# Reading a minibinder interface, one change at a time

The target, an HD/PDEase domain-containing protein from unclassified Spirochaetota (possibly a single domain of it): MRKIIFQYCKDMCAGRLARGVDHINRVYHIAKKLADDYDDEVLYAATYLHDVILAEPHQLQSAEKAEAILHEVGFEPDKIKKVKDAILNHIPEGNPSTIEGKMLHDADILDSLGMIGITRLAIGAFFWRGAKTMDEVLKLIREYKNRAEKHLILETAKKFSQERIEFMNRALDELEKEISIVDSL

The starting design, a 93-residue minibinder: QITEEERKARKRRFQGQAEYFYSILQYRARLDGENGGNAKEYKEAIEKIYEAIKKGDPDALEKALKAFKSKYSDDTFEFAAQQVLKAYREYLQ

Modelled complex:
Amino acid sequence: MRKIIFQYCKDMCAGRLARGVDHINRVYHIAKKLADDYDDEVLYAATYLHDVILAEPHQLQSAEKAEAILHEVGFEPDKIKKVKDAILNHIPEGNPSTIEGKMLHDADILDSLGMIGITRLAIGAFFWRGAKTMDEVLKLIREYKNRAEKHLILETAKKFSQERIEFMNRALDELEKEISIVDSL
Amino acid sequence: QITEEERKARKRRFQGQAEYFYSILQYRARLDGENGGNAKEYKEAIEKIYEAIKKGDPDALEKALKAFKSKYSDDTFEFAAQQVLKAYREYLQ
């Protein structure tokens, strides 16, 4: 089952900047560090299928697509419900009801923080948000960081986020200084 | 000749790039409308691009993208559009 799920993810996410299979691999491995007692089949399926559809509302459409894929490969029906709930609620404002859903939700936020977060959010600023200047990029990164960090659920995720947020804040302050070099002259 | 499994994989890669590109168009159309732009013109252009994708005609898609580019394009849009065209041409092989 995992091999089929991974191949689907790899193909659907191929060539995607910032939201490709490398991002999803990081989210899975981060998620596994956030709790000790969880269903790894649910976590794996939810993580590797959570971004297969990116057209909005992407969490709803990805949840529906994941259900179809999981039925086809013979995934347990009760576990399919858990995977759907996790995917549906993976966005920052989501309210996941299971430990696996909370793990996915928080791990996805964590991959938008720190230095990896700066790079991924910069790509998002240019591609989705139409940023034209580094001032706009900086503003958009700060807005997402401030929104996303408020939504962390698990105490382990909040602890992991501390260093990432501190580094990210220092890096963004430095970016602001570099953008403002003309003003300092 | 390619296997049936490779054909399915190429189809998924094209579908994945189309979803990625369509997400970009959705966000930009919404932002254009919020910033006083012409959301109707944007929506009409998106429908032409979507119809070309559905038709499975890469030349029609490229033509629709060029028409859109003259008013709304930038380097990131052009890059994303080229990735869709590349994935589609690979699927058609």

The site on the target spans Tyr8, Asp11 and Met12 on a helix, loops at Ala14–Leu17 and Ile53–Glu56, and a helical patch from Phe126 to Arg129. The binder lays its first helix across these, with help from its fourth. Every structure and outcome here is computed, not measured.

Each candidate is compared with the template, the best design so far. Changes always name binder residues.

## Arg12Gln/Glu19Leu

Arg12 forms a salt bridge with the target's Asp11 and rests against its Tyr8 and Met12, while Glu19 touches target Ile53. Should we expect this pair to improve the binder?

No, a steep decline is predicted. The candidate finds no reliable pose, so its contacts cannot be read. Losing the salt bridge may contribute.

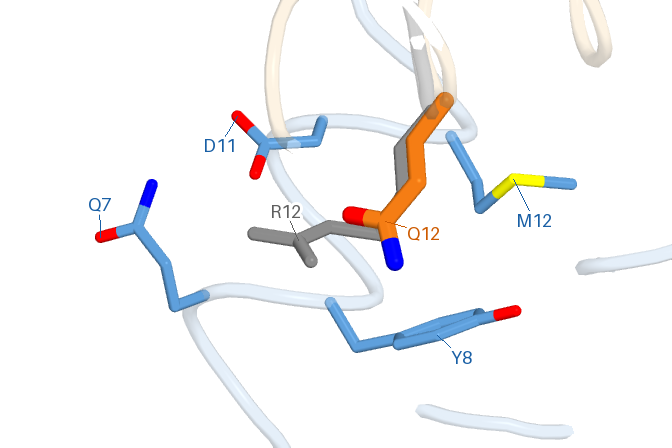
Arg12Gln overlaid on the starting pose near target Tyr8, Asp11 and Met12, with the old side chain gray, the new one orange and the target blue. Dashes in these pictures mark polar contacts in a single prediction; the description keeps to bonds found in a majority of the models.

## Tyr27Ser/Leu31His

Tyr27 hydrogen-bonds to target Glu56 and leans on target Trp128, and Leu31 lies against target Arg129. Imagine changing just these two: how would affinity compare?

Predicted affinity is higher, and this becomes the template. Ser27 gives up the target's Glu56 but bonds to its Trp128 backbone, and His31 adds a hydrogen bond to its Arg129. These polar contacts may outweigh the lost ring, though neither change is tested alone.

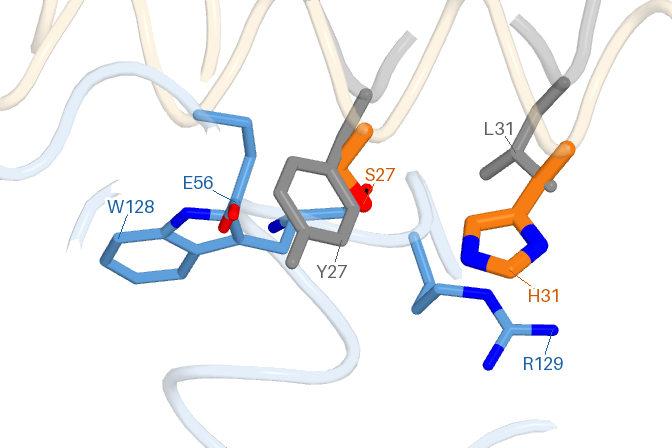
Tyr27Ser and Leu31His beside target Glu56, Trp128 and Arg129.

## Ala9Glu/Arg28Asn/Lys71Tyr

Ala9 grazes target Asp11, Arg28 hydrogen-bonds to the backbone of target Phe126 and Phe127, and Lys71 has no steady contact. Is this trio an upgrade?

No, it is a large predicted downgrade. Glu9 puts negative charge beside the target's Asp11, Asn28 keeps only the bond to its Phe127, and Tyr71 stays out of contact. Repulsion and shorter reach could both matter.

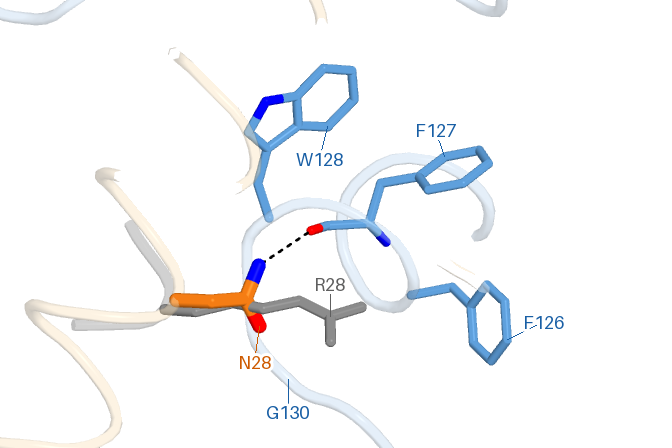
Arg28Asn near target Phe126, Phe127 and Trp128.

## Gly16Ala/Tyr20Met

Gly16 bonds through its backbone to target Arg16. Tyr20 sits among the target's Arg16, Leu17, Leu54 and Trp128, hydrogen-bonding to the Leu17 backbone. What is the consequence for binding?

Predicted binding is greatly reduced. Both hydrogen bonds vanish: Ala16 touches target Met12 instead, and Met20 keeps only target Leu54 and Trp128. Methionine lacks tyrosine's hydroxyl, and the added methyl may crowd a close approach.

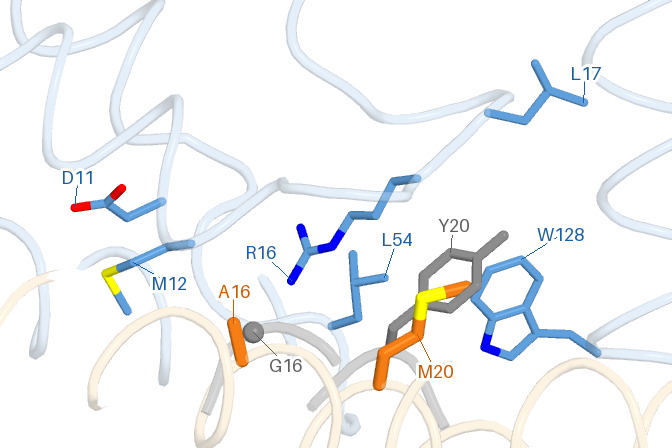
Gly16Ala and Tyr20Met among target Met12, Arg16, Leu17, Leu54 and Trp128.

## Ser27Trp/Thr76Leu

Ser27 bonds to the backbone of target Trp128. Thr76, on the fourth helix, touches target Phe126 and Phe127 and bonds to the Phe126 backbone. Does the binder do better with larger residues here?

No, it is predicted to bind worse. Trp27 reaches target Glu56 and Arg129 and Leu76 still meets both rings, but both backbone bonds go, as does His31's bond to target Arg129. Extra bulk seems a poor substitute.

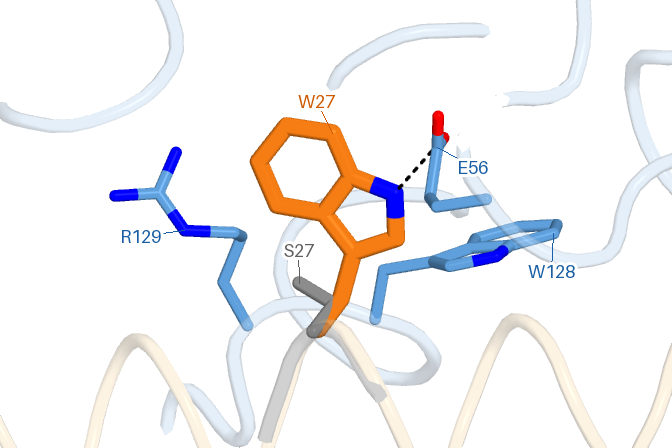
Ser27Trp beside target Glu56, Trp128 and Arg129.

## Gln17Leu/Ser27Met/Thr76Leu

Gln17, Ser27 and Thr76 hydrogen-bond to the target backbone at Ala14, Trp128 and Phe126, respectively. What does making them hydrophobic do to the interaction?

It loosens the modelled interaction. Leu17 of the binder touches target Gly15, and Met27 and Leu76 keep their aromatic neighbours, but none retains its hydrogen bond. His31 also leaves target Arg129. Exposed backbone probably prefers polar partners.

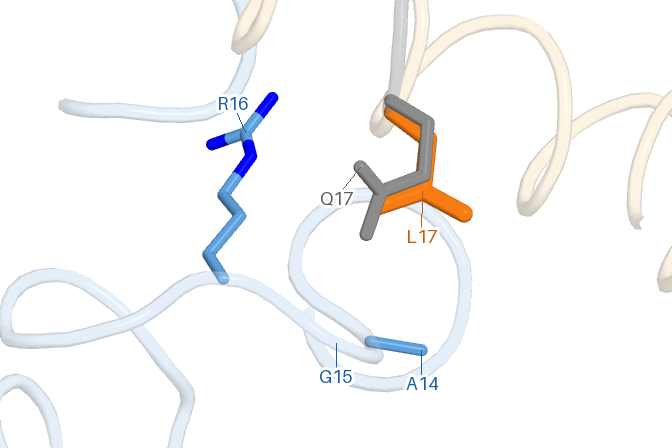
Gln17Leu next to target Ala14, Gly15 and Arg16.

## Glu19Arg/Phe79Leu

In the template, Glu19 touches target Ile53 and bonds to the backbone of target Ala55. Phe79 nestles against the target's Leu17 and Phe127. Should we expect an improvement from these changes?

No, expect a sharp decline. The binder's Arg19 keeps only target Ile53, and Leu79 only target Phe127. Gly16 and Tyr20 lose their hydrogen bonds too, suggesting a disturbed fit along the target's Arg16–Leu17 loop.

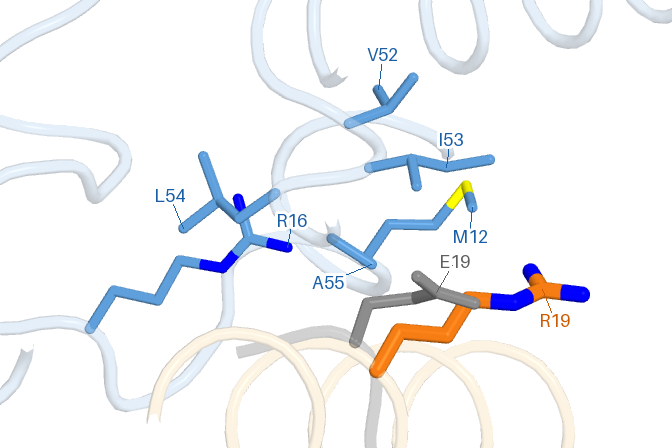
Glu19Arg near target Arg16, Ile53, Leu54 and Ala55.

## Arg28Asp/Phe79Tyr

Arg28 holds the backbone of target Phe126 and Phe127, and Phe79 meets target Leu17 and Phe127. How would affinity compare with both replaced?

Predicted affinity is much lower. Neither new residue keeps steady contact, and Tyr20 lets go of target Leu17. Aspartate cannot donate hydrogen bonds to backbone carbonyls as arginine can, and tyrosine's hydroxyl may suit the greasy patch poorly.

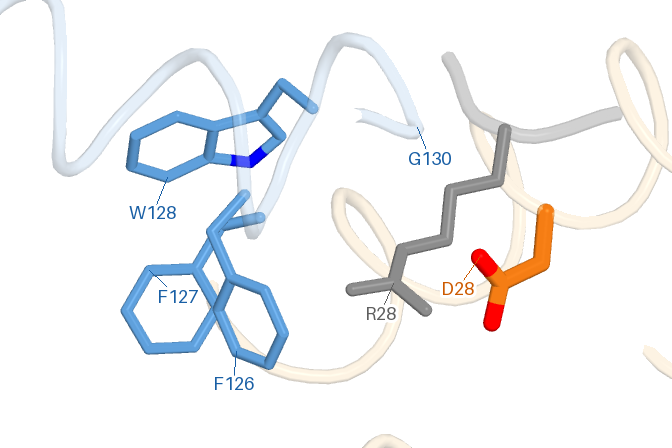
Arg28Asp near target Phe126, Phe127 and Gly130.

## Tyr20Phe/Phe79Leu

Tyr20 and Phe79 both touch target Leu17, with Tyr20 also bonding to its backbone. Is trimming them an upgrade?

No, it is a predicted downgrade. Phe20 stays against the target's Arg16, Leu54 and Trp128 and adds its Phe127, but loses its Leu17. Leu79 drops out of contact, and Asp74 loses its salt bridge to target Lys132. Leaving that leucine unattended is a plausible cost.

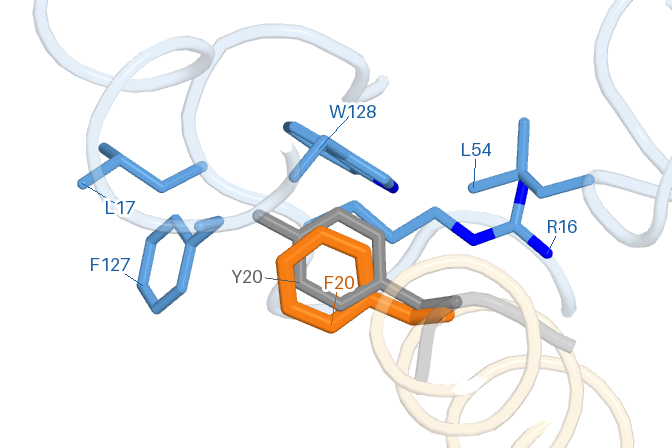
Tyr20Phe among target Arg16, Leu17, Leu54, Phe127 and Trp128.

## Phe79Lys

Phe79 spans the target's Leu17 and Phe127. What does lysine here mean for binding?

Predicted binding is reduced. Lys79 finds no steady partner, Tyr20 stops leaning on target Leu17, and the bridge from Asp74 to target Lys132 breaks. This lone change suggests that phenylalanine both covers the hydrophobic patch and steadies nearby contacts.

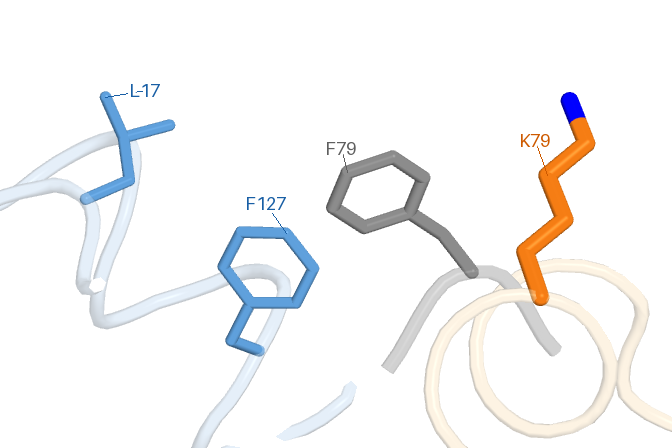
Phe79Lys beside target Leu17 and Phe127.

## Ser23Ala/Thr76Gly

Ser23 touches target Leu54 and hydrogen-bonds to target Trp128, while Thr76 sits on target Phe126 and Phe127. Does the binder do better with smaller residues?

No, binding is predicted to be worse. Ala23 fits against target Leu54, Ala55 and Trp128 without the hydrogen bond, and Gly76 only brushes the rings. The missing hydroxyls may matter, as may glycine's tendency to destabilize helices.

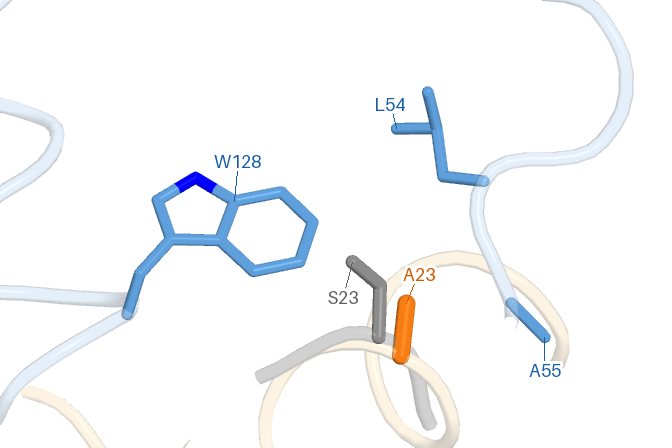
Ser23Ala among target Leu54, Ala55 and Trp128.

## Tyr20Glu/Arg28Ala

Tyr20 bonds to the target backbone at Leu17, and Arg28 does so at Phe126 and Phe127. What does this pair do to the interaction?

The predicted interaction loosens. Glu20 preserves the backbone bond and still touches target Arg16 and Trp128. Ala28 loses contact, however, and Ser27 and His31 lose their hydrogen bonds. The damage clusters around position 28, hinting that it is the costlier change.

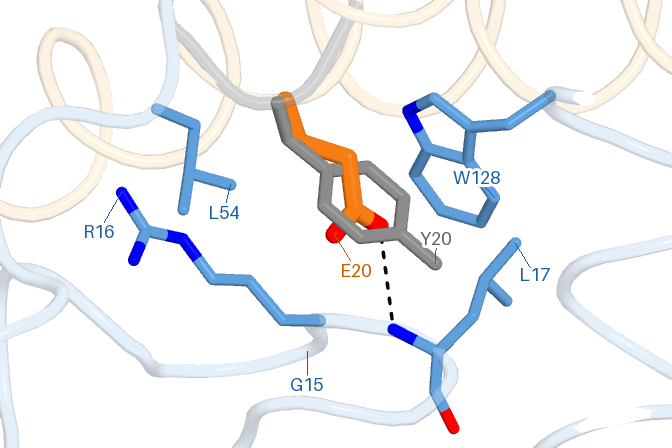
Tyr20Glu among target Arg16, Leu17, Leu54 and Trp128.

## Tyr42Phe

Tyr42, on the second helix, has no steady contact with the target. Should we expect removing its hydroxyl to help?

Yes, an improvement is predicted, and this becomes the template. Phe42 is also away from the target, though Arg28 now touches target Gly130. The contacts do not really explain the gain; better packing within the binder is one possibility.

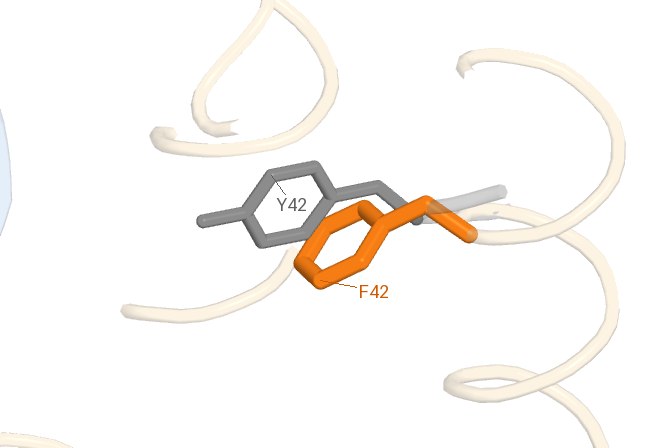
Tyr42Phe, with no target residue close enough to draw.

## Tyr20Asp

Tyr20 still reaches the target's Arg16, Leu17, Leu54 and Trp128. How would affinity compare with aspartate in its place?

Predicted affinity is lower. Asp20 gains a salt bridge to target Arg16 but loses the other partners, and Gly16's backbone bond goes too. Aspartate appears too short to bond to the target's Leu17 backbone while touching its Trp128, as tyrosine and glutamate do.

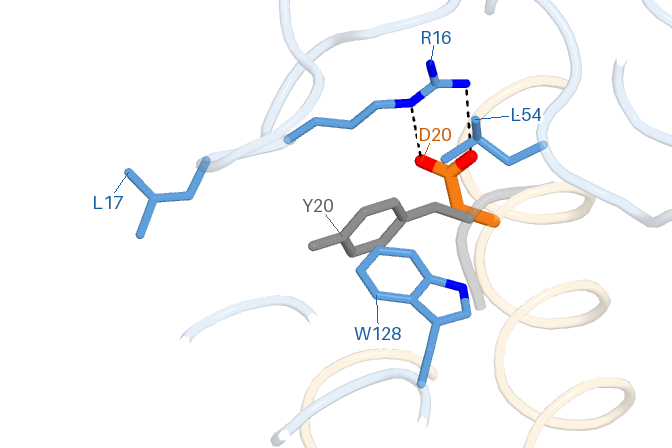
Tyr20Asp near target Arg16, Leu17, Leu54 and Trp128.

## Glu19Ser

Glu19 lies against target Ile53 and bonds to the backbone of target Ala55. Is serine an upgrade?

No, it is a predicted downgrade. Ser19 hydrogen-bonds to target Arg16 and the backbone of target Leu54 and Ala55, yet Gln15 slips off target Met12 and Tyr20 stops packing against target Leu17. The new bonds may not repay that lost packing.

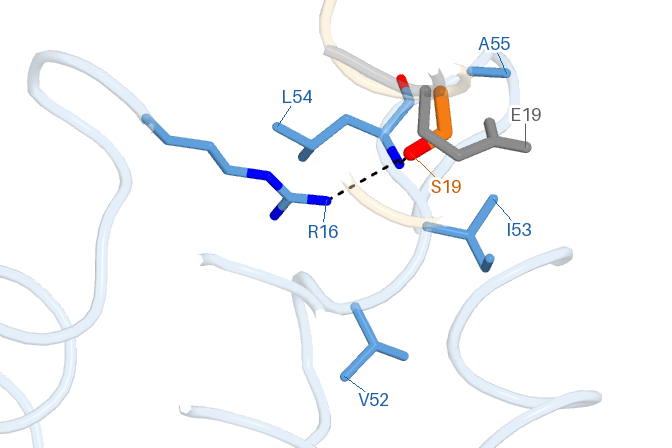
Glu19Ser beside target Arg16, Ile53, Leu54 and Ala55.

## Glu19Ser/Gly37Ala

Here the same change at Glu19, by target Ile53 and Ala55, is joined by one at Gly37, a loop residue without steady target contact. What is the consequence for binding?

Predicted binding is essentially unaltered, so the template stays. Ser19 bonds as before, and Tyr20 now keeps its packing on target Leu17. Ala37 seems to offset the serine indirectly, since it has no steady contact itself.

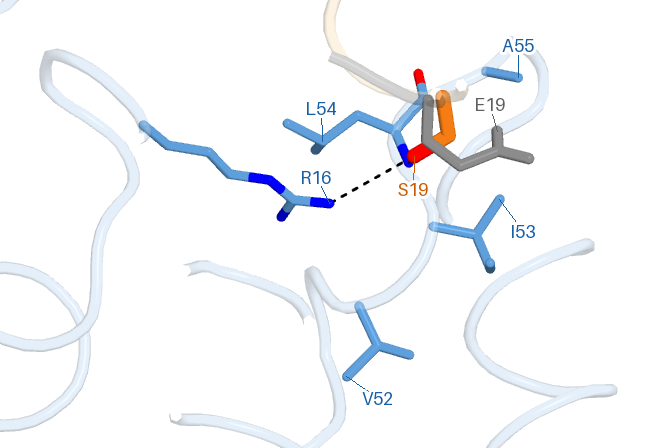
Glu19Ser among target Arg16, Val52, Ile53, Leu54 and Ala55.

## Ser23Leu/Thr76Met

Ser23 sits between target Leu54 and Trp128, and Thr76 rests on target Phe126 and Phe127. Does the binder do better with longer hydrophobic side chains?

No, the prediction is far worse, with no trustworthy pose. Crowding at position 23 is a reasonable guess, since leucine at 76 and alanine at 23 both allowed a pose, but the two changes cannot be separated.

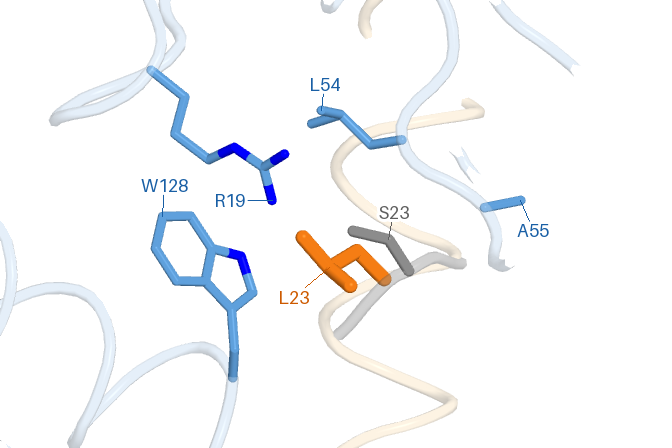
Ser23Leu near target Arg19, Leu54, Ala55 and Trp128.

## Tyr20Glu/Lys40Glu/Lys55Ala

Tyr20 bonds to the target's Leu17 backbone and touches its Arg16, Leu54 and Trp128. Lys40 and Lys55, on the binder's second helix, have no steady contact. What do these changes do to the interaction?

They tighten the predicted interaction, giving a new template. Glu20 keeps the backbone bond and touches target Arg16 and Trp128, this time with Arg28 intact. Gln17 gains a bond to the backbone of target Gly15, and Glu19 to that of target Leu54. Positions 40 and 55 remain out of contact. A more negative binder may suit this arginine-bearing site, but no single change can be credited.

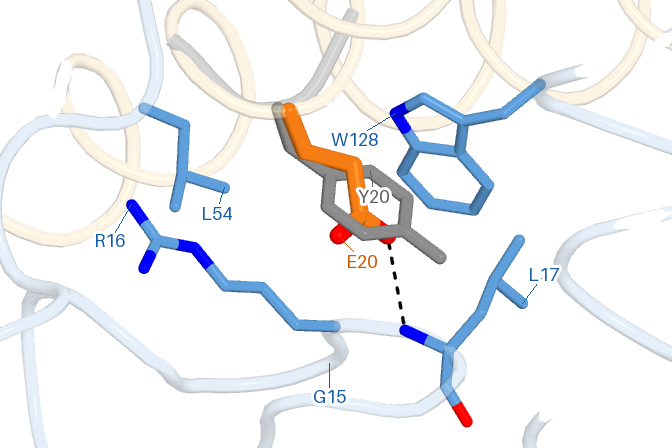
Tyr20Glu beside target Gly15, Arg16, Leu17, Leu54 and Trp128.

## What this target wants

The best design carries Tyr20Glu/Tyr27Ser/Leu31His/Lys40Glu/Tyr42Phe/Lys55Ala. It is predicted to bind far better than the start, with a confidently modelled interface.

Its sequence: QITEEERKARKRRFQGQAEEFYSILQSRARHDGENGGNAEEFKEAIEKIYEAIKAGDPDALEKALKAFKSKYSDDTFEFAAQQVLKAYREYLQ

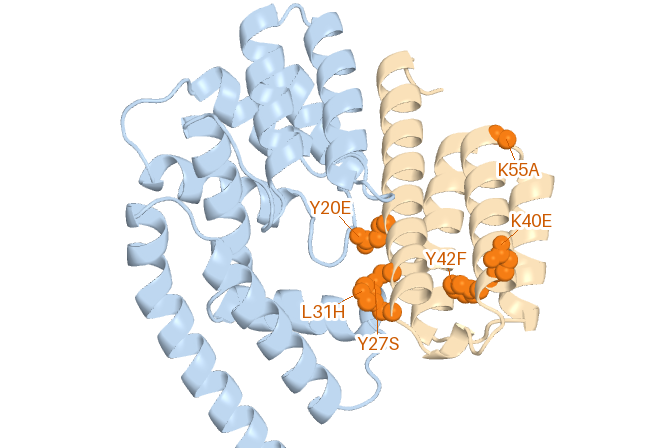
The final complex, with the target pale blue, the binder pale orange and side chains that differ from the start as orange spheres.

The predictions favor a helix that hydrogen-bonds to the target's exposed backbone. On the binder, that means Gln17 for target Ala14 and Gly15, Glu19 for target Leu54 and Ala55, Ser27 for target Trp128, and the long Arg28 for target Phe126 and Phe127. Position 20 needs enough reach to bond to target Leu17 while touching target Trp128, which tyrosine and glutamate both provide.

Around these, the favored designs keep Arg12 and Arg13 paired with target Asp11, small residues at 16 and 23 (glycine and serine), and His31 against target Arg129. Ile24, Thr76 and Phe79 cover target Phe127, with Phe79 also reaching target Leu17.

The predictions argue against negative charge beside target Asp11, shortening Arg28, replacing Phe79, and trading polar contacts for hydrophobic bulk, although much of that evidence comes from combined changes. They also reward attention to positions outside the interface, as Tyr42Phe shows.